# Shaping a minibinder against a Vibrio ImmA/IrrE family metallo-endopeptidase

The target is an ImmA/IrrE family metallo-endopeptidase from Vibrio.

Target sequence: MNASQVLAAYWDYKLPVNVEDIAYKMGIKINKTRDDNHGSAYIDENGNKAINIDDSMPYSRQRYAIAHEIGHHVLGHVIDNGEKFYYYGHIESCENDAHLFARQLTMAKPVIDHILGAADISSVEQMSSIFGIEASKMRVRLKELKLV

Starting binder sequence: DFLERLRKRGGAEIEEAFWDWLDDKLAKYLIDMLKDNPGDPDARRRVRRFVKRIPNLPPEIRSEAEELLRYVDENYDDDDDRRRR

Co-folded model of the target and the binder:
Amino acid sequence: MNASQVLAAYWDYKLPVNVEDIAYKMGIKINKTRDDNHGSAYIDENGNKAINIDDSMPYSRQRYAIAHEIGHHVLGHVIDNGEKFYYYGHIESCENDAHLFARQLTMAKPVIDHILGAADISSVEQMSSIFGIEASKMRVRLKELKLV
Amino acid sequence: DFLERLRKRGGAEIEEAFWDWLDDKLAKYLIDMLKDNPGDPDARRRVRRFVKRIPNLPPEIRSEAEELLRYVDENYDDDDDRRRR
Repeated sequence: MNASQVLAAYWDYKLPVNVEDIAYKMGIKINKTRDDNHGSAYIDENGNKAINIDDSMPYSRQRYAIAHEIGHHVLGHVIDNGEKFYYYGHIESCENDAHLFARQLTMAKPVIDHILGAADISSVEQMSSIFGIEASKMRVRLKELKLV
Repeated sequence: DFLERLRKRGGAEIEEAFWDWLDDKLAKYLIDMLKDNPGDPDARRRVRRFVKRIPNLPPEIRSEAEELLRYVDENYDDDDDRRRR
């Protein structure tokens, strides 16, 4: 249903978050391709959940992109006609929700709070290295949590 | 919410192991930063505070941090909250 529930069910409690292992445990197949769209989520011809991911990107980008596409599956944005999202609501809203899901899955608030509180580490670069996520995405996460 | 759910799953041993693992990583990181910047009062304060607050830090890491703090205190006499000028 949400990112916290996915972590509770499938996370191996290591950083960086192993999003491919989470997808595997959820029955989501990942196909590595040179897709210019940088990722997509779909239902295949057998009714199985799938993700295409551009593997030419640095893995920090792939991690976030995989989490984002898991978000589309978890949030019910994907339908089984092979096309992009056909759902109730606006496509922009679905992308915003999938981005929020990706940030929550890969950069969980309790872990961030501990790093700040226990170690007083607040550098975006240092924190992004710990989570294995691009600095730009880490910055967005810290800003939405009102920590910068 | 997330932390509460982790504890409720009966995964207390796994959760504790994760936090201990993270604290070991953080300790090593802070020690390295102080080694690289021994005159930085923030780096010194971070190591001192972390070692004091984290109860399950391995003895070898704790010893390394304490020895480093002693060396830095003796050689870089700028960060002294108890001896403010």

All structures here are computer models, and every effect on binding is a prediction drawn from assessing their interfaces, with nothing measured.

## Around the target's Asp120 loop

What happens when the binder's Arg46, in its third helix, is mutated to His? The modelled interface deteriorates. Arg46 lies against the target's Asp120, forming a salt bridge with its side chain and a hydrogen bond with its backbone. His46 still touches Asp120 but makes neither bond, probably because it is shorter and mostly uncharged. A new contact between the binder's Arg5 and the target's Gln5 does not make up the difference.

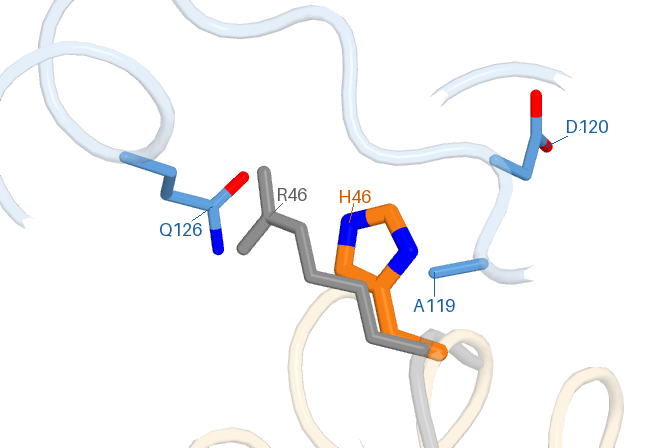
Arg46 to His near the target's Ala119, Asp120 and Gln126, with the old side chain in gray, the new one in orange and target residues in blue. Throughout, dashed lines are the polar contacts of just the one model drawn; the discussion ignores those that don't recur across predictions.

How does the binder take Leu30 to Phe, in its second helix? The modelled interface deteriorates sharply. Leu30 rests on the target's Ala119 and Ile121, on either side of Asp120. The variant cannot be placed with confidence, so its contacts are unknown. Both side chains are hydrophobic, which suggests that the trouble is the size or rigidity of the ring.

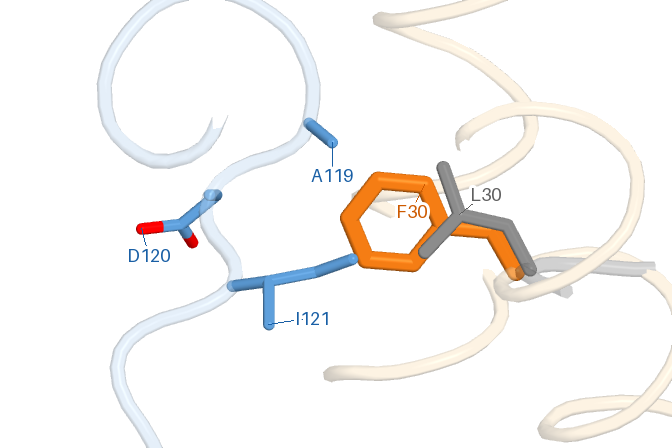
Leu30 to Phe beside the target's Ala119, Asp120 and Ile121.

Suppose Leu6 to Gln, in the first helix, is paired with Phe50 to Leu, in the third? Together they make the modelled interface deteriorate, and the binder's position becomes uncertain. In the starting design, Leu6 touches the target's Tyr13, while Phe50 covers its Ala118 and Ala119. One mutation makes a nonpolar contact residue polar and the other shrinks one, so either could be responsible.

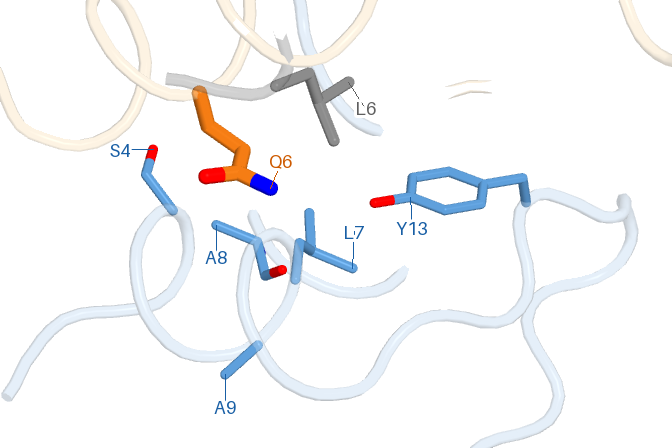
Leu6 to Gln near the target's Leu7, Ala8 and Tyr13.

What comes of Tyr29 to Phe, in the second helix, along with Arg46 to Tyr? The modelled interface deteriorates, with no dependable placement for the binder. Tyr29 lies against the target's Ile121 and Gln126 and hydrogen-bonds to the latter, a bond that the Phe side chain cannot make. Tyr46, meanwhile, has no positive charge to offer the target's Asp120. Both losses are plausible causes, and this variant cannot separate them.

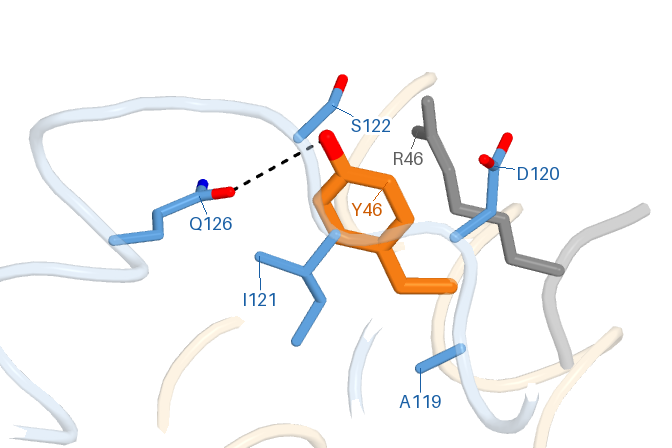
Arg46 to Tyr near the target's Asp120, Ile121 and Gln126.

And Arg46 to Ala on its own? Here too the modelled interface deteriorates, and no reliable arrangement emerges. A methyl group cannot reproduce the bonds that Arg makes with the target's Asp120. His, Tyr and Ala differ greatly in shape, but all lack a long, positively charged side chain, which is probably what this position needs. The starting binder remains the best design so far.

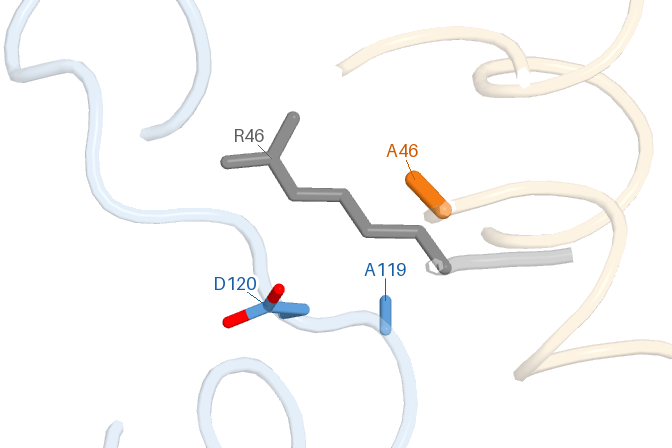
Arg46 to Ala beside the target's Ala119 and Asp120.

## The second helix and its neighbours

What does Trp21 to Tyr do in the binder's second helix? The modelled interface improves, and this variant becomes the best design so far. Trp21 simply leans on the target's Leu15. Tyr21 lies along the target's Lys14 and hydrogen-bonds to the backbone of Leu15. Loops often leave backbone groups free for a partner, and the Tyr hydroxyl appears well placed to reach one. The binder's Trp19 also gains a contact with the target's Pro110, as does its Lys25 with Leu15.

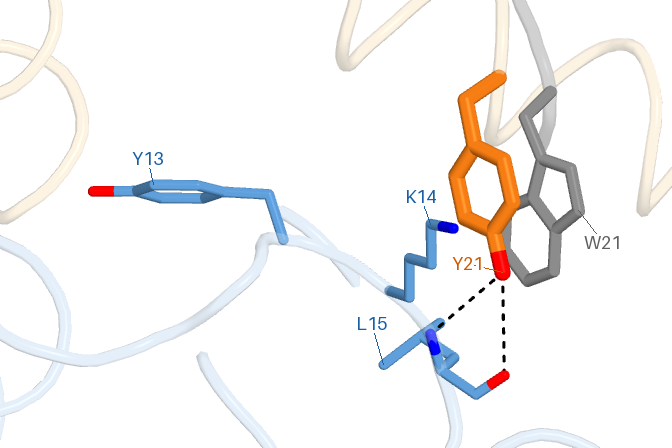
Trp21 to Tyr at the target's Tyr13, Lys14 and Leu15.

With Tyr21 in place, how do Phe2 to Val, Leu26 to Ala and Arg84 to Leu fare together? The modelled interface deteriorates badly, leaving the binder without a trustworthy position. Phe2, in the first helix, had spread across the target's Ser4, Leu7, Trp11, Tyr13, Ala108 and Pro110. Leu26, in the second, had covered the target's Ile115 and Ala119, whereas Arg84, in the fifth, had no steady contact. Shrinking two hydrophobic contact residues at once is the likely cost, though no single mutation can be blamed.

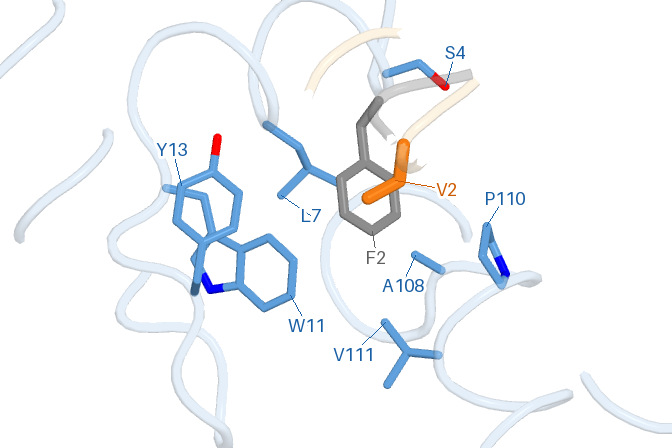
Phe2 to Val among the target's Ser4, Leu7, Trp11, Tyr13 and Pro110.

Does Arg9 to Lys, in the first helix, make a difference? The modelled interface is essentially unchanged, and Arg9 stays. Both side chains hydrogen-bond to the backbone of the target's Ala8. Each is long, flexible and able to donate a hydrogen bond, so they seem interchangeable in this role.

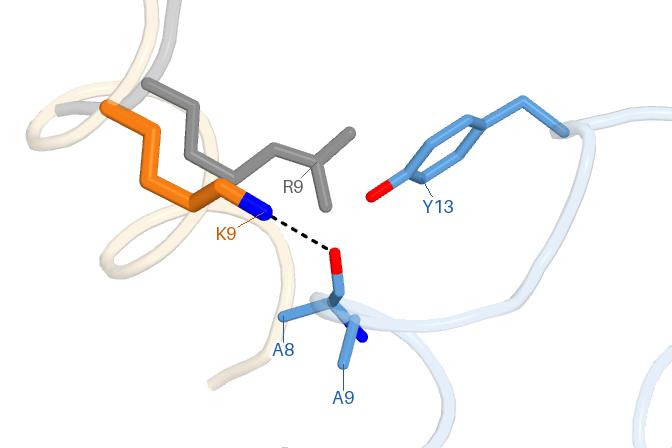
Arg9 to Lys near the target's Ala8, Ala9 and Tyr13.

What about Leu26 to Arg with Tyr29 to Leu, about one helical turn apart? A large deterioration of the modelled interface follows, and the docking becomes unreliable. Arg26 brings a charge to the spot where Leu met the target's nonpolar Ile115 and Ala119. Leu29 gives up a ring that, in the best design so far, reaches the target's Ile121, Gln126 and Ile130. Burying a charge is usually costly, which makes Arg26 a suspect, but its effect is not isolated.

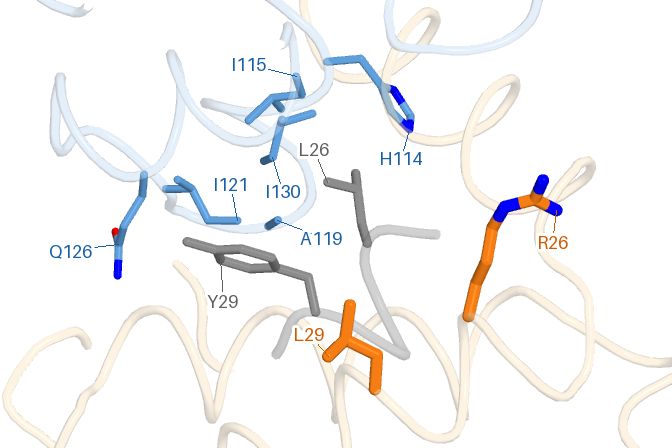
Leu26 to Arg and Tyr29 to Leu near the target's Ile115, Ala119, Ile121, Gln126 and Ile130.

How much does side-chain branching matter in Leu22 to Ile, also in the second helix? The modelled interface holds about level, so Leu22 is kept. Leu22 touches the target's His114, while Ile22 touches its Leu15. The binder's Phe2 and Trp19 pick up contacts, but its Arg9 loses the bond to the target's Ala8 and its Phe18 leaves the target's Val111. These gains and losses appear to cancel.

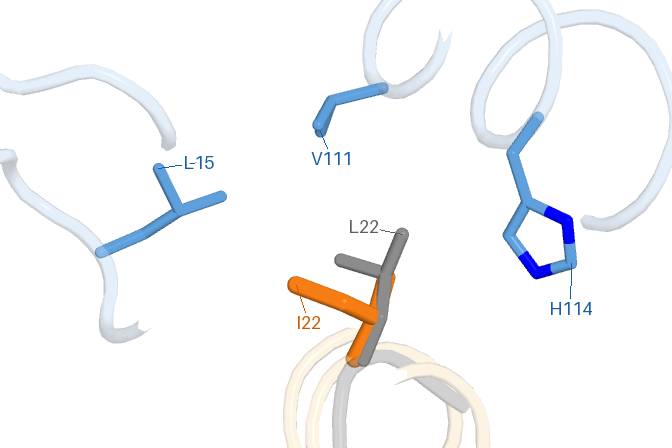
Leu22 to Ile near the target's Leu15, Val111 and His114.

What if Leu26 to Gln is the only mutation? The modelled interface deteriorates, and the binder docks differently. Leu26 sat on the target's Ile115 and Ala119, but Gln26 ends up at another patch, by the target's Gln5 and Ala8. Gln is about the size of Leu, so polarity is the probable cause. Taken with the variants containing Ala26 and Arg26, this suggests that a substantial hydrophobic side chain here helps hold the binder in place.

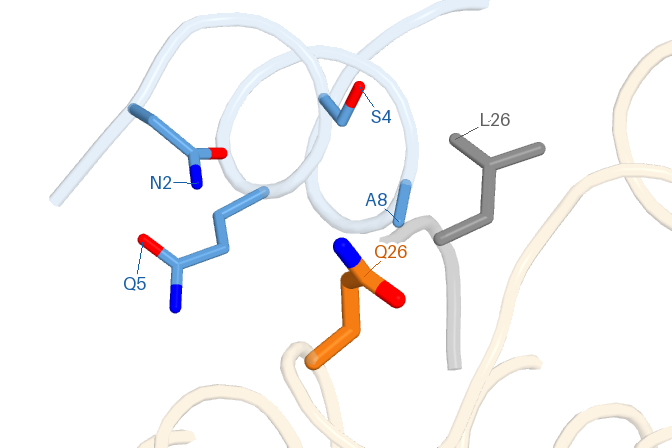
Leu26 to Gln near the target's Ser4, Gln5 and Ala8.

## The target's Trp11 loop and the surrounding helices

How does the first helix respond to Arg9 to Leu? The modelled interface improves, and Leu9 joins Tyr21 in the best design so far. The hydrogen bond to the backbone of the target's Ala8 disappears, and Leu9 settles against the target's Ser4, Leu7, Trp11 and Pro110. This largely nonpolar patch plausibly suits Leu better than a charged side chain.

Other binder residues adjust too. Phe2 gives up the target's Leu7 and Trp11 and its bond to Ser4, Leu6 reaches the target's Asp113, and Ile14 meets its Tyr13 and Pro110. The benefit may therefore come from the whole rearrangement.

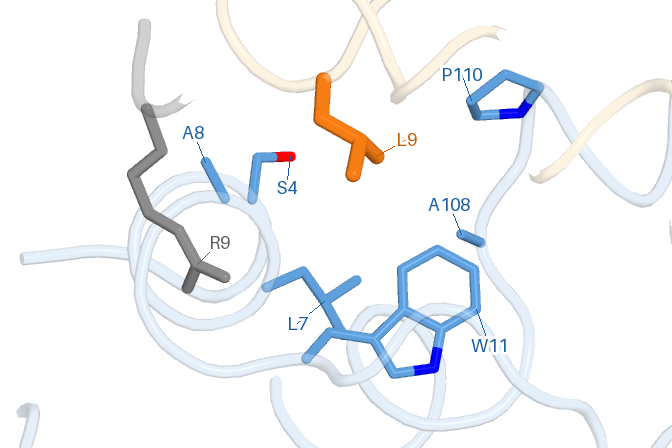
Arg9 to Leu among the target's Ser4, Leu7, Ala8, Trp11 and Pro110.

Where do Ile14 to Lys, in the second helix, and Asp80 to Glu, in the fifth, take the design? The modelled interface deteriorates. Lys14 keeps no steady hold on the target's Tyr13 and Pro110, where Ile14 had rested, and the binder's Leu9 yields the target's Leu7 and Trp11 back to Phe2. Position 80 has no lasting target contact with either side chain. The loss of nonpolar packing at position 14 is thus the likelier cause, although the two mutations are tested only together.

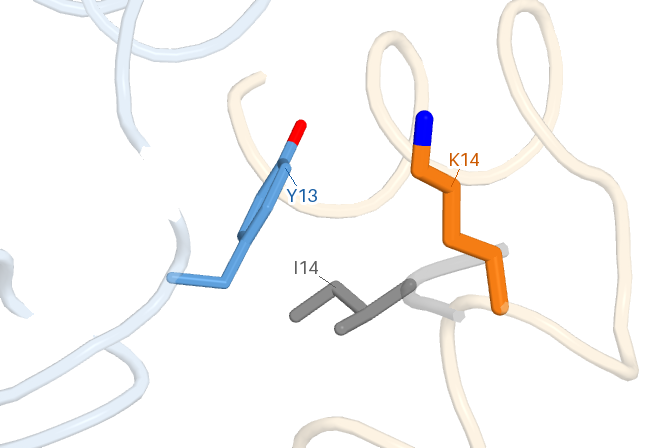
Ile14 to Lys beside the target's Tyr13.

What is the effect of Tyr21 to Phe, which removes just a hydroxyl group? The modelled interface deteriorates steeply. Phe21 still touches the target's Lys14 and adds its Tyr13, but the hydrogen bond to the backbone of Leu15 is gone. The first helix also rearranges, with the binder's Leu9 leaving the target's Leu7 and Trp11. Neither Trp nor Phe makes the Leu15 bond, and both fare worse than Tyr, which points to the hydroxyl as the valuable feature.

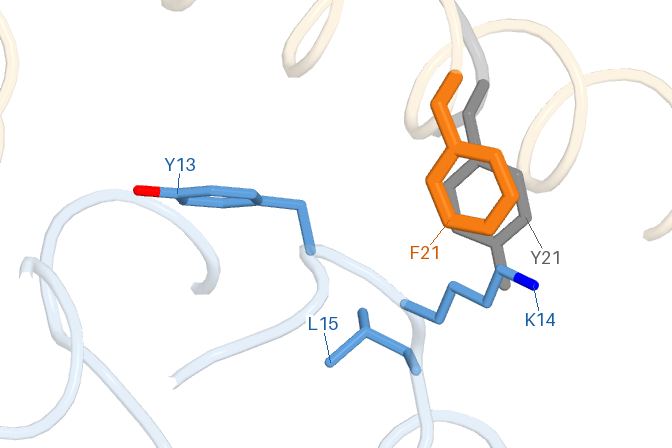
Tyr21 to Phe at the target's Tyr13, Lys14 and Leu15.

Tyr29 to Phe and Phe50 to Leu have each appeared with other partners, so how do they behave as a pair? The modelled interface deteriorates by a wide margin. Phe29 keeps the contacts of Tyr29 with the target's Ile121 and Gln126 and adds Ile130. Leu50, however, only grazes the target's Ala118 and Ala119. Alanines present a shallow surface that may need a broad ring to cover it, so Leu50 looks the more likely culprit. That remains an inference, especially as the binder's Leu9 again loses the target's Leu7 and Trp11.

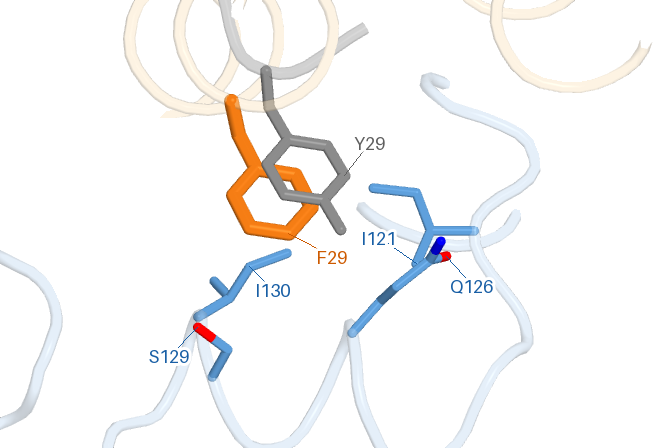
Tyr29 to Phe near the target's Ile121, Gln126, Ser129 and Ile130.

## The binder's amino terminus and the edges of the interface

What follows from Arg5 to Glu, in the first helix, combined with Glu60 to Asp, in the fourth? The modelled interface improves, and both mutations are carried forward. Arg5 had no steady target contact, whereas Glu5 lies against the target's Ser4 and Gln5, polar residues that can accommodate a charged neighbour. Position 60 makes no stable contact before or after.

The binder shifts as well. Its Asp1 reaches the target's Pro110 and its Phe2 regains a backbone hydrogen bond to Ser4, while its Leu9 leaves Leu7 and Trp11. Glu5 is the more plausible contributor, but the credit belongs to the pair. Leu9 loses those same contacts in variants that fare worse, so that loss alone is a poor guide.

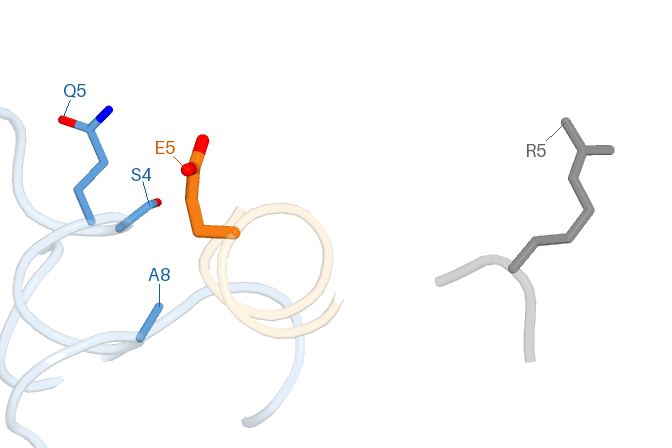
Arg5 to Glu near the target's Ser4, Gln5 and Ala8.

How does the binder fare with Phe2 to Val, Leu3 to Phe and Tyr29 to Ile all at once? The modelled interface improves, making this variant the best design so far. Val2 covers much less than Phe2 did, but keeps the backbone hydrogen bond to the target's Ser4 and touches its Leu7 and Ala8. Phe3 retains the contact of Leu3 with the target's Pro110 and extends to Tyr13, taking over part of the old ring's ground. Ile29 trades the target's Ile121 and Gln126 for a nonpolar contact with Ile130, and the binder's Lys25 leaves the target's Leu15.

Val2 also belonged to a variant that fared badly, so it has to be judged in context. Here Leu26 is intact and a neighbouring ring may compensate, though the three contributions cannot be told apart.

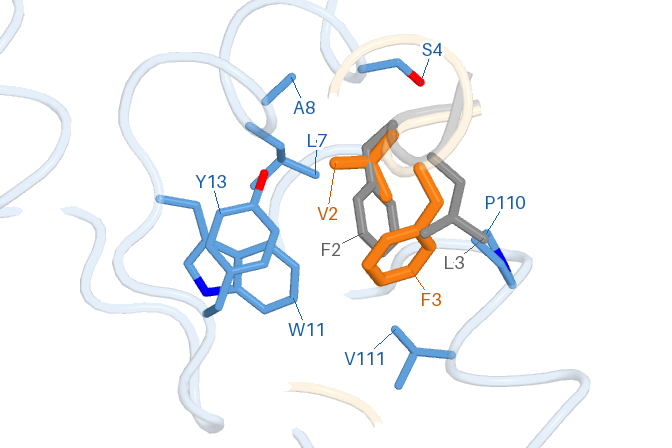
Phe2 to Val and Leu3 to Phe near the target's Ser4, Leu7, Ala8, Tyr13 and Pro110.

What does Arg45 to Gln change in the third helix? The modelled interface comes out much the same, and Arg45 is retained. By now Arg45 forms its own salt bridge with the target's Asp120, and Gln45 has no steady contact. The binder's Arg49 also loses hydrogen bonds to the backbone of the target's Gly117 and Ala118. The contacts do not explain why this costs so little, though a second salt bridge may add little while Arg46 remains.

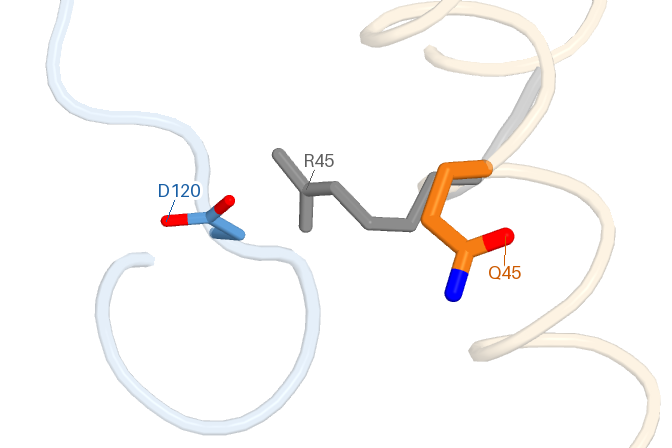
Arg45 to Gln beside the target's Asp120.

What results from Val2 to Ala together with Phe18 to Tyr, in the second helix? The modelled interface deteriorates greatly, and neither mutation is kept. Ala2 preserves the backbone bond to the target's Ser4 but no longer reaches Leu7 or Ala8. Tyr18 keeps the target's Tyr13 while losing Trp11 and Val111, perhaps because a hydroxyl fits poorly among those nonpolar residues. The binder's Phe3 and Ile14 also come away from the target's Tyr13. Packing thins at both mutated sites, and either could account for the outcome.

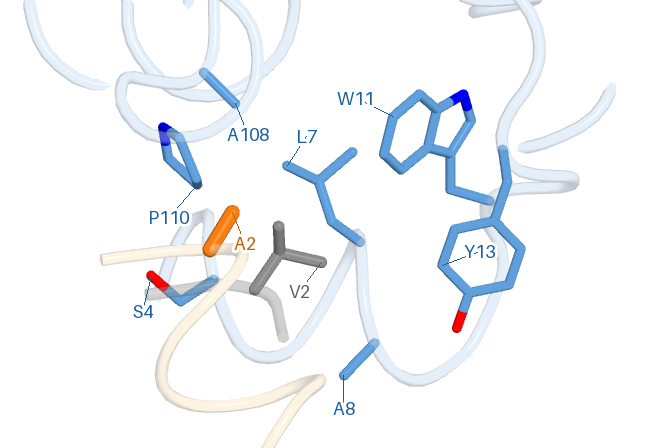
Val2 to Ala near the target's Ser4, Leu7, Ala8 and Trp11.

## The interface as a whole

The best design overall carries Phe2 to Val, Leu3 to Phe, Arg5 to Glu, Arg9 to Leu, Trp21 to Tyr, Tyr29 to Ile and Glu60 to Asp. Its modelled interface is greatly improved over the start and is predicted with confidence.

Final binder sequence: DVFEELRKLGGAEIEEAFWDYLDDKLAKILIDMLKDNPGDPDARRRVRRFVKRIPNLPPDIRSEAEELLRYVDENYDDDDDRRRR

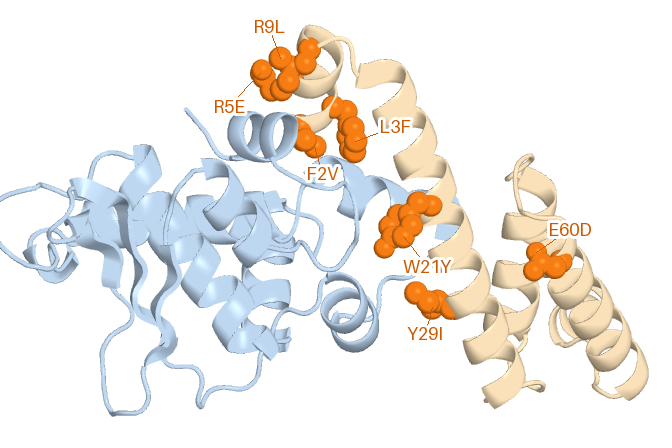
The whole final complex, with the target in pale blue, the binder in pale orange and side chains that differ from the start as orange spheres.

So what does this target want from a binder? The predictions favor a mostly hydrophobic face. Along the target's helix from Pro110 to Ala119, that means Leu26 on Ile115 and Ala119, Leu30 between Ala119 and Ile121, and probably the broad ring of Phe50 over Ala118 and Ala119. The binder's Trp19, Leu22 and Asp23 meet the target's His114, and Ile is tolerated at position 22.

Around the target's Leu7, Ala8, Trp11 and Tyr13, the models favor nonpolar side chains, supplied by the binder's Val2, Phe3, Leu6, Leu9, Ile14 and Phe18. Their exact contacts shift from variant to variant, with Leu9 ending on the target's Ala8, so they are best considered as a group. The binder's Glu5 borders this patch, and its Ile29 meets the target's Ile130 at the other end of the interface, though each is supported only in combination with other mutations.

Two polar contacts stand out in the predictions: the binder's Tyr21 bonding to the backbone of the target's Leu15, and its Arg46 pairing with the target's Asp120. The neighbouring Arg45 appears dispensable. The modelled results argue against removing the hydroxyl at position 21 or the charge at 46, making 26 polar, or placing Phe at 30. With less certainty, they also discourage a smaller side chain at 50, Ala at 2, and polar groups at 6, 14 or 18.